# Substitutions in a minibinder against a MalT-like TPR protein

The starting design is a 76-residue minibinder that rests its first and third helices against a mostly helical surface of its target, a MalT-like TPR region domain-containing protein from Pseudomonadota. All structures and binding outcomes here are computed predictions, not measurements.

Target sequence: MQVVQHLRANAWTQAHDLVQREASAMANWLHGIVHIQEGDLEDAQYWYEQAGQHFRSRGTLAEELVRFEQALLPQADQAGRLA

Starting binder sequence: SPMSYEELRDAIKAQLRAVFSAEDPREPIEETLELAPVFLPQIVELARSGEDPQKVAVLRTKLFDLVQVIELRLAQ

The two are predicted to dock like this:
């Protein structure tokens, strides 16, 4: 979760460096969130589309991070994780 | 000749848009390959001339994205 930690610290360039290492729908979604923090909504929309996420109906940056974190963890892992 | 941050940002974004949105990306990719040797030295020159480090980081990010979008389109 280093990418999310960087985003919460307003360090979107560091978050971008990490997220570009993966090529997946989840990585594309987080990539879009990185560009929202940058303030480049055109680029953010490209990555949301690649992730299959709805850009126009997105919440605030904080809400998108919560949605992302919830989607990142498998439901069984979320239910069983205590630490 | 040196480009401003805004000119360079807009030029890189134009290539991103062209590669991402074209039905057949072959020509936009070829154009990008012709322009890429121009983009990197321009970013370096802005950094050397004392441009805001955050703006330089934006430009690097968009250049990396351009490579990634090209890879995406070539895999299609």
């Amino acid at each position: 979760m280093q990418v999310v930690q960087h985003l919460r610290a307003n360090a979107w360039t560091q978050a971008h460096d990490l997220v570009q290492r993966e090529a997946s729908a989840m990585a594309n979604w987080l990539h879009g969130i990185v560009h929202i923090q940058e303030g480049d909504l055109e680029d953010a929309q490209y990555w949301y589309e690649q992730a299959g996420q709805h850009f126009r109906s997105r919440g605030t940056l904080a809400e998108e991070l919560v949605r992302f974190e919830q989607a990142l963890l498998p439901q069984a892992d979320q239910a069983g994780r205590l630490a | 000749s040196p480009m401003s941050y805004e000119e360079l940002r807009d030029a890189i974004k134009a290539q991103l848009r062209a590669v991402f949105s074209a039905e057949d990306p072959r020509e936009p990719i070829e154009e990008t390959l012709e322009l890429a040797p121009v983009f990197l030295p321009q970013i370096v020159e802005l950094a050397r001339s004392g441009e805001d480090p955050q703006k330089v980081a934006v430009l690097r990010t968009k250049l990396f994205d351009l490579v990634q979008v090209i890879e995406l389109r070539l895999a299609q």

On binder helix 1, Lys13 forms salt bridges with the target's Asp40 and Glu42. Arg17 also pairs with Glu42 and leans on target Tyr46, while Phe20 lies against Tyr46 and Gln50.

On binder helix 3, Val58 meets target Trp12 and Glu38, Thr61 meets Trp12 and His16, Phe64 rests on Gln20, and Val69 on Trp47. Binder Lys62 reaches a cluster of target acids, and binder Asp65 hydrogen-bonds to a group of target histidines.

Each trial makes one substitution in the incumbent, the best design so far, and is judged against it.

## 1. What does R17V do?

Predicted binding is far weaker. Binder Arg17 offers a positive charge to target Glu42 and a long side chain to Tyr46. Valine is short and neutral, so it probably serves neither, and the variant has no reliable placement on the target.

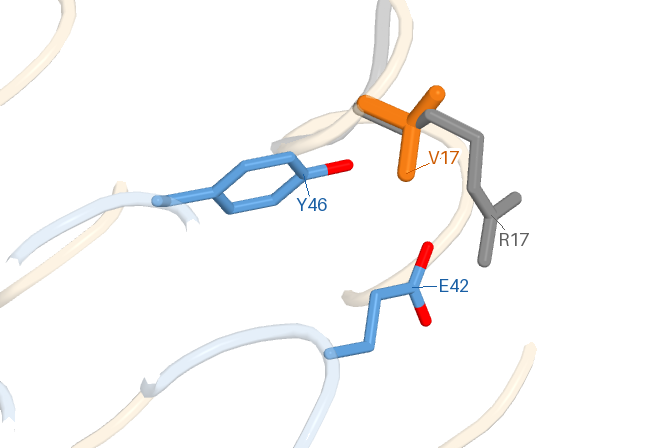
R17V overlaid on the earlier pose, with the old side chain in gray, the new one in orange, and target Glu42 and Tyr46 in blue. These views use one predicted model apiece and draw its polar contacts as dashes; the text counts only contacts that most of the models share.

## 2. How does Q68A fare?

It is predicted to impair binding severely. Gln68, on binder helix 3, only grazes target Gln20, Glu22, His31 and Trp47, yet trimming it to a methyl group leaves the binding mode uncertain. Such light contacts do not explain so large a loss.

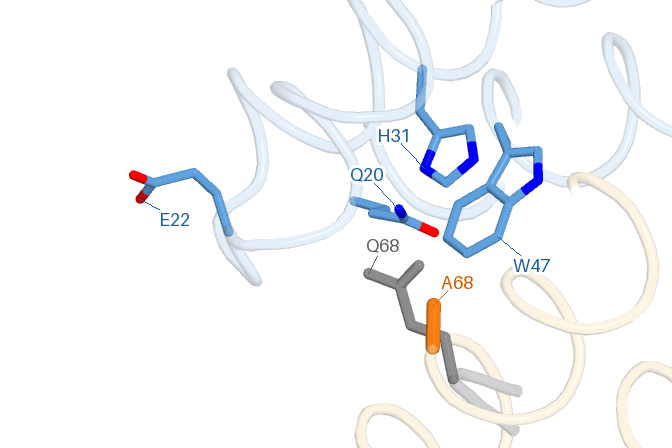
Q68A beside target Gln20, Glu22, His31 and Trp47.

## 3. What follows from Q68Y?

Predicted binding is again much weaker, and no clear complex emerges. A tyrosine ring may crowd the space by target His31 and Trp47 that glutamine occupies loosely. Since alanine also does poorly, the site may suit a flexible, polar side chain of intermediate size.

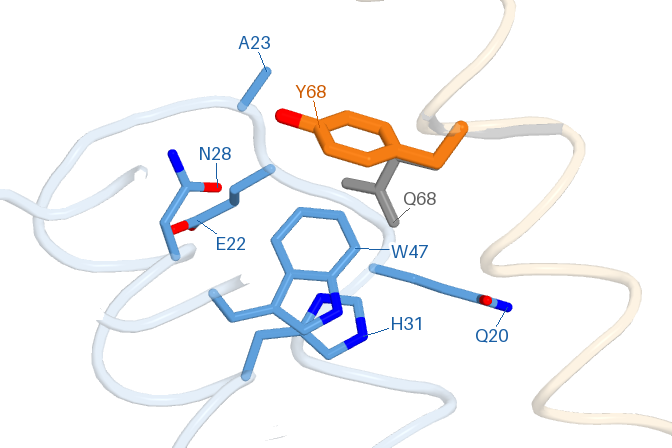
Q68Y overlaid on the earlier pose, among target Gln20, Glu22, Ala23, Asn28, His31 and Trp47.

## 4. What is the effect of R17E?

This substitution is predicted to impair binding greatly. It replaces the binder's positive partner for target Glu42 with another acid. Repulsion may add to the loss of the salt bridge, though the modelled complex is too uncertain to show it.

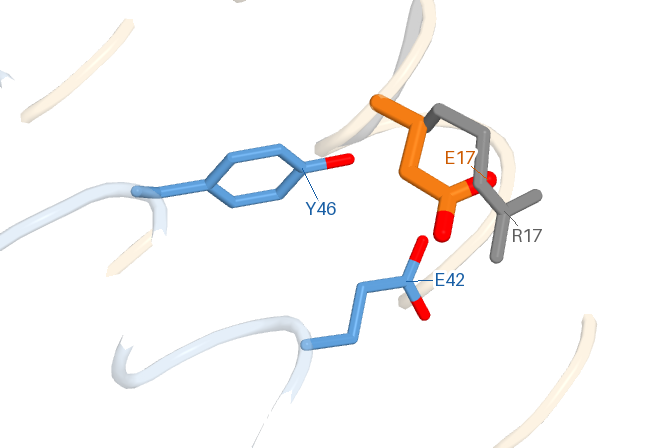
R17E overlaid on the earlier pose, with target Glu42 and Tyr46.

## 5. How does K62R compare?

Predicted binding is far weaker. Lys62, on binder helix 3, forms salt bridges with target Glu38, Asp40 and Asp43. Arginine keeps the charge but yields no dependable pose. Its broad, flat guanidinium group may fit poorly among acids that can gather around lysine's compact amino group.

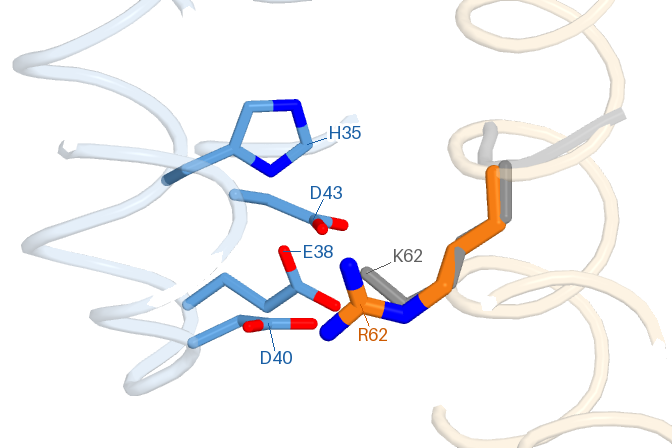
K62R overlaid on the earlier pose, with target His35, Glu38, Asp40 and Asp43.

## 6. What happens with T61N?

The change is predicted to impair binding sharply. Thr61, on binder helix 3, nestles against target Trp12 and His16, whereas the asparagine variant finds no settled position. Asparagine is more polar and lacks threonine's methyl group, which plausibly makes it a poorer neighbour for these rings.

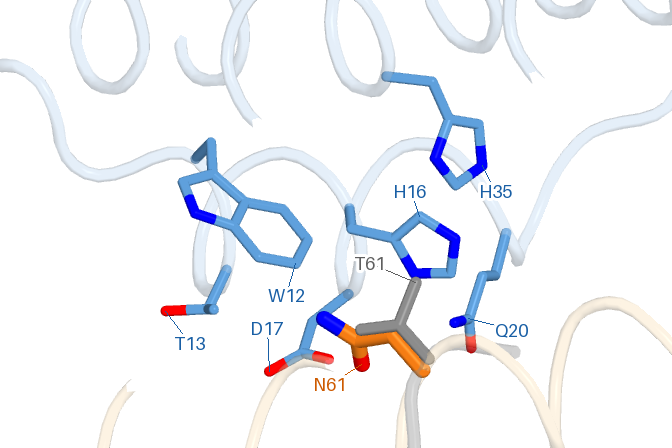
T61N among target Trp12, Thr13, His16, Asp17, Gln20 and His35.

## 7. What does D65S do?

Much weaker binding is predicted, with no trustworthy pose. Asp65, on binder helix 3, sits near the like charge of target Asp43, but it also hydrogen-bonds to His16, His31 and His35. Serine removes the repulsion yet is probably too short to sustain that network, which appears to matter more.

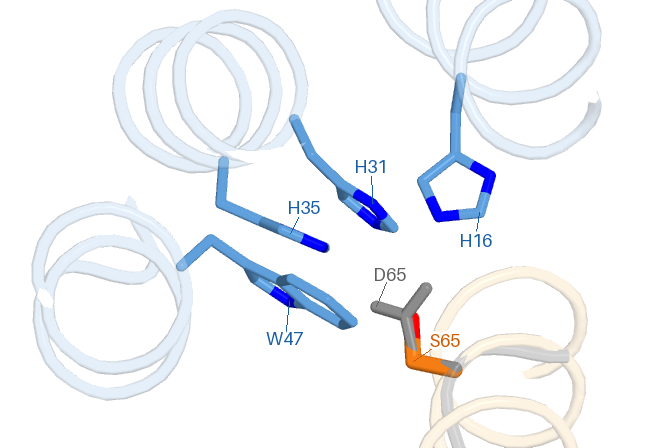
D65S overlaid on the earlier pose, with target His16, His31, His35 and Trp47.

## 8. How does F64H fare?

It is predicted to impair binding heavily. Phe64, on binder helix 3, lies against target Gln20, and with histidine there the binder cannot be placed reliably. Histidine keeps a rigid ring while making it more polar, perhaps giving up packing without positioning a useful hydrogen bond.

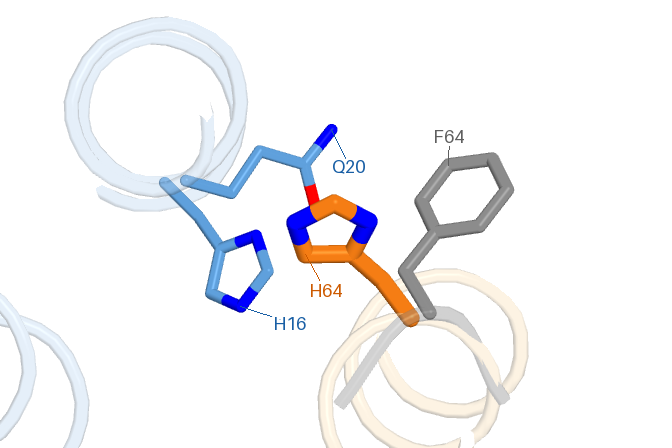
F64H overlaid on the earlier pose, with target His16 and Gln20.

## 9. What is the effect of F20S?

Predicted binding is far stronger. Phe20, on binder helix 1, contacts target Tyr46 and Gln50. Serine keeps only the Tyr46 contact, and binder Val69 now reaches Tyr46 as well. One reading is that the bulky ring gets in the way, and removing it lets the helices seat better around this tyrosine. F20S is carried forward in the new incumbent.

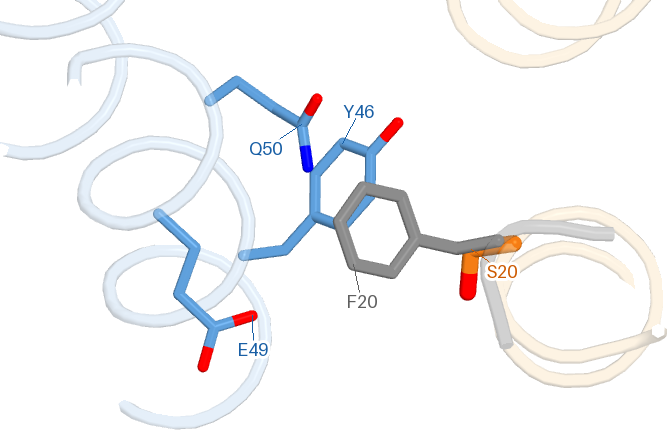
F20S beside target Tyr46, Glu49 and Gln50.

## 10. What follows from L16K?

The substitution is predicted to impair binding severely, leaving the pose in doubt. Leu16, on binder helix 1, just brushes target Asp43. Although lysine could in principle pair with that acid, leucine may be needed to support the binder's own helix packing. The target contacts alone do not account for the result.

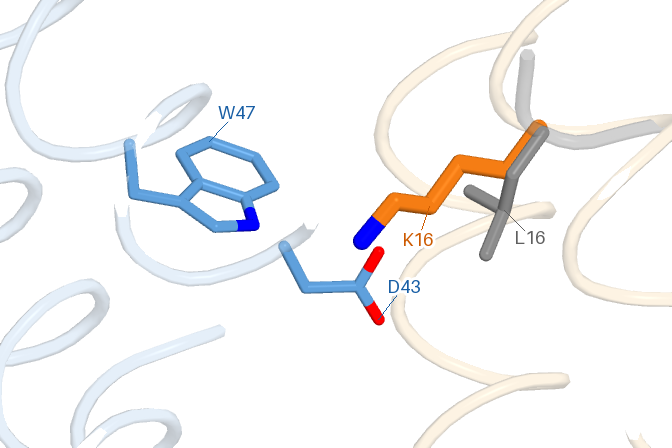
L16K overlaid on the earlier pose, with target Asp43 and Trp47.

## 11. What happens with K13R?

Predicted binding is much weaker. In the incumbent, Lys13 on helix 1 forms salt bridges with target Asp40, Glu42 and also Asp43. Arginine retains Asp40 and Glu42 but loses Asp43, and a new bridge from binder Arg60 to target Asp17 does not rescue the design. As at position 62, lysine's shape seems better matched to the acidic cluster.

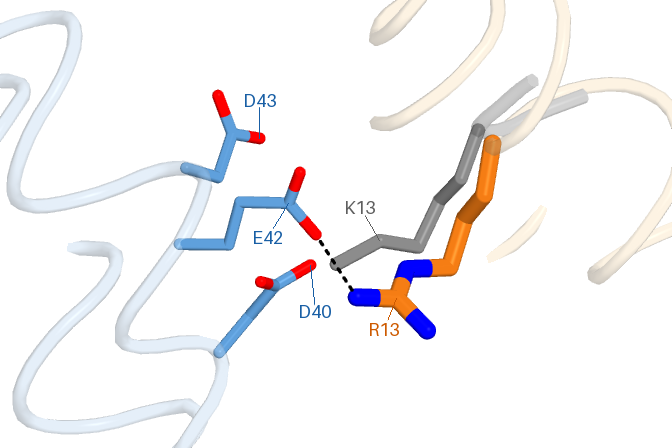
K13R with target Asp40, Glu42 and Asp43.

## 12. How does R17S compare?

It is predicted to impair binding greatly. The incumbent's Arg17 still pairs with target Glu42, though it no longer leans on Tyr46, and the serine variant has no well-defined pose. Serine lacks both charge and reach, which suggests that the salt bridge is important in itself.

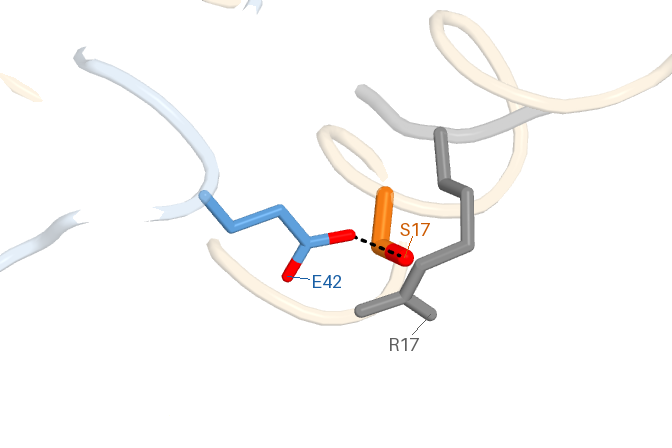
R17S beside target Glu42.

## 13. What does L72M do?

It is predicted to improve binding. Leu72, on binder helix 3, rests against target Trp47. Methionine keeps that contact and extends to Gln50, probably because its unbranched, flexible chain can follow the surface further. The bridge from binder Arg60 to target Asp17 also appears, although trial 11 shows that it guarantees no gain. L72M joins F20S in the incumbent.

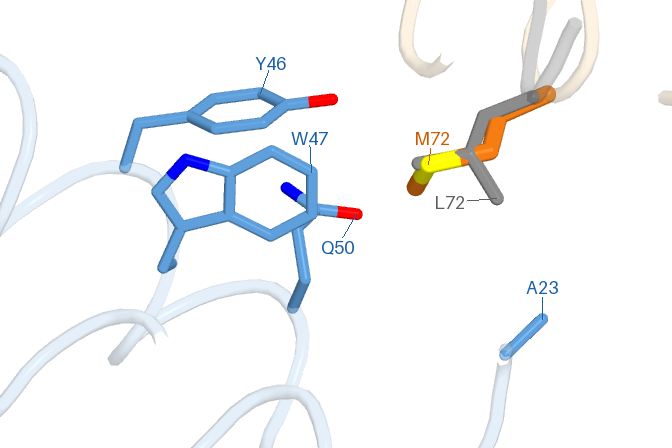
L72M among target Ala23, Tyr46, Trp47 and Gln50.

## 14. How does K13H fare?

Far weaker binding is predicted, and the binder's placement becomes unclear. Histidine is shorter than lysine and mostly uncharged at neutral pH, so it is unlikely to replace the salt bridges from binder Lys13 to target Asp40, Glu42 and Asp43.

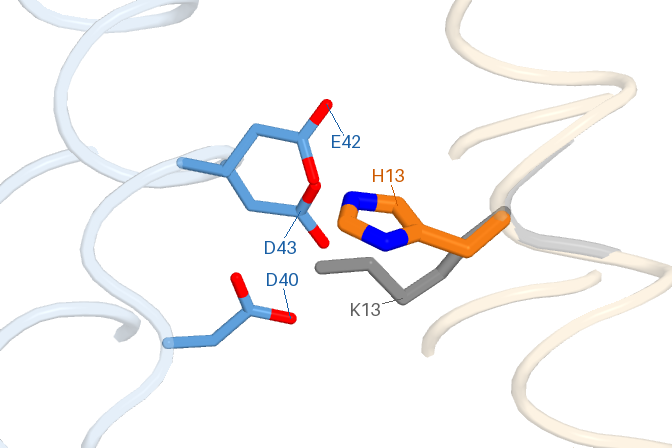
K13H overlaid on the earlier pose, with target Asp40, Glu42 and Asp43.

## 15. What is the effect of R17N?

Predicted binding is much weaker, with no convincing complex. Asparagine can form hydrogen bonds but cannot reproduce the salt bridge to target Glu42. Valine, glutamate, serine and asparagine all lack the length and positive charge of binder Arg17, which is the likeliest common explanation.

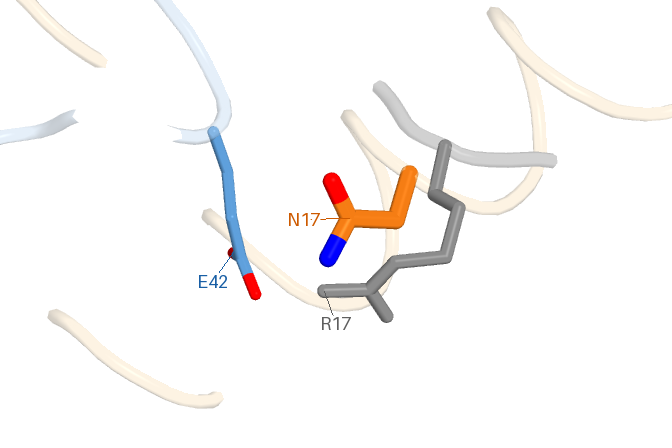
R17N beside target Glu42.

## 16. What follows from F64S?

Predicted binding is stronger. Where binder Phe64 simply lies against target Gln20, serine hydrogen-bonds to it, with backbone bonding also involved. Binder Asp65 and Gln68 gain hydrogen bonds to Gln20 too. A small polar residue may leave room for this network where the rings of phenylalanine and histidine do not, though the histidine result comes from an earlier incumbent. F64S is carried forward.

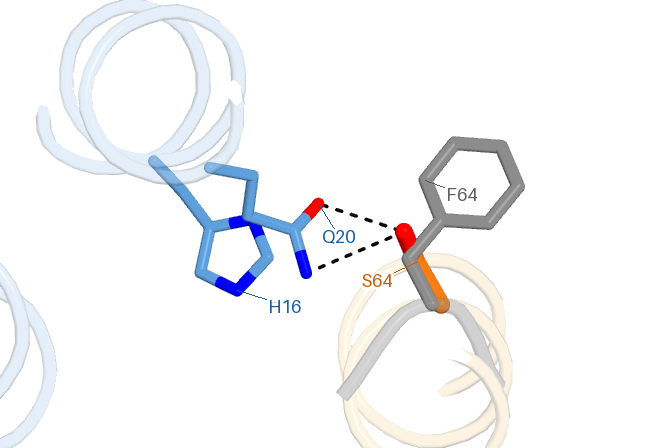
F64S with target His16 and Gln20.

## 17. What happens with L16Y?

This change is predicted to impair binding severely. Binder Leu16 has no lasting contact with the target in the incumbent, yet tyrosine leaves the design without a reliable pose. Lost target contacts cannot explain that. Together with L16K, the result suggests a position that needs a moderately sized nonpolar side chain.

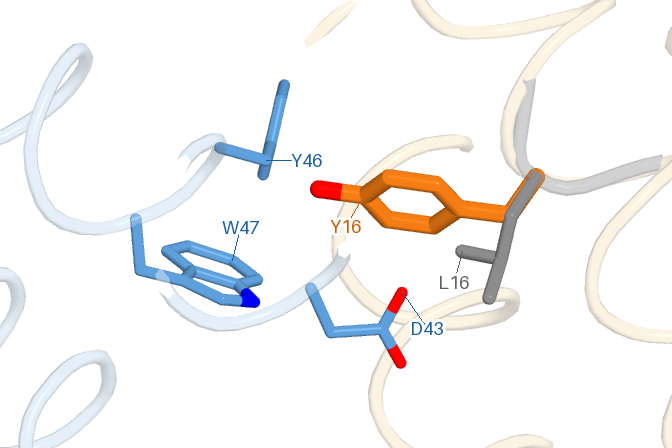
L16Y overlaid on the earlier pose, with target Asp43, Tyr46 and Trp47.

## The resulting design

The best design overall carries F20S, L72M and F64S, and its predicted binding is far stronger than that of the starting design.

Final binder sequence: SPMSYEELRDAIKAQLRAVSSAEDPREPIEETLELAPVFLPQIVELARSGEDPQKVAVLRTKLSDLVQVIEMRLAQ

Its interface is modelled with confidence. The bridge from binder Arg60 to target Asp17 persists, and binder Gln68 now also lies against target Trp47. Binder Met72 stays on Trp47, but its contact with Gln50 is no longer seen.

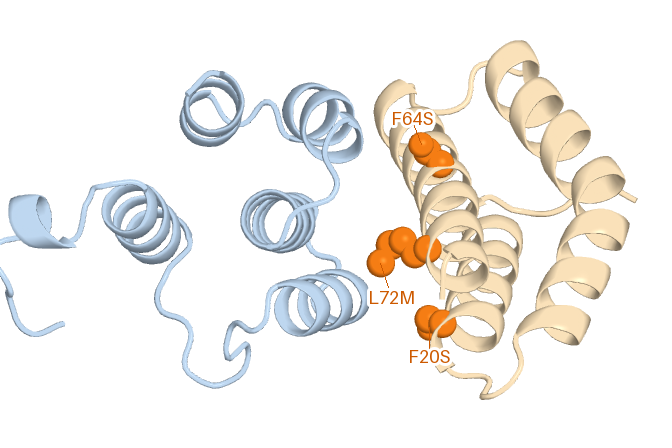
The whole final complex, with the target in pale blue, the binder in pale orange, and the side chains changed by F20S, F64S and L72M as orange spheres.

## What this target wants from a binder

The predictions favor positive charges of particular shapes facing the target's acidic patch of Glu38, Asp40, Glu42 and Asp43: lysine at binder positions 13 and 62, and arginine at 17. They also favor a polar network along helix 3, with aspartate at 65 engaging target His16, His31 and His35, and joining binder Ser64 and Gln68 around target Gln20.

Against the target's aromatic residues, the favored side chains are modest in size or flexible. Binder Val58 and Thr61 cover Trp12, binder Ser20 and Val69 meet Tyr46, and binder Gln68, Val69 and Met72 lie on Trp47.

The predictions argue against exchanging either lysine for arginine, removing the charge at 13, 17 or 65, and putting asparagine at 61. They prefer serine to a ring at 20 and 64. They also warn against treating lightly contacting positions as free to change, since neither binder Leu16 nor Gln68 tolerates the substitutions tried.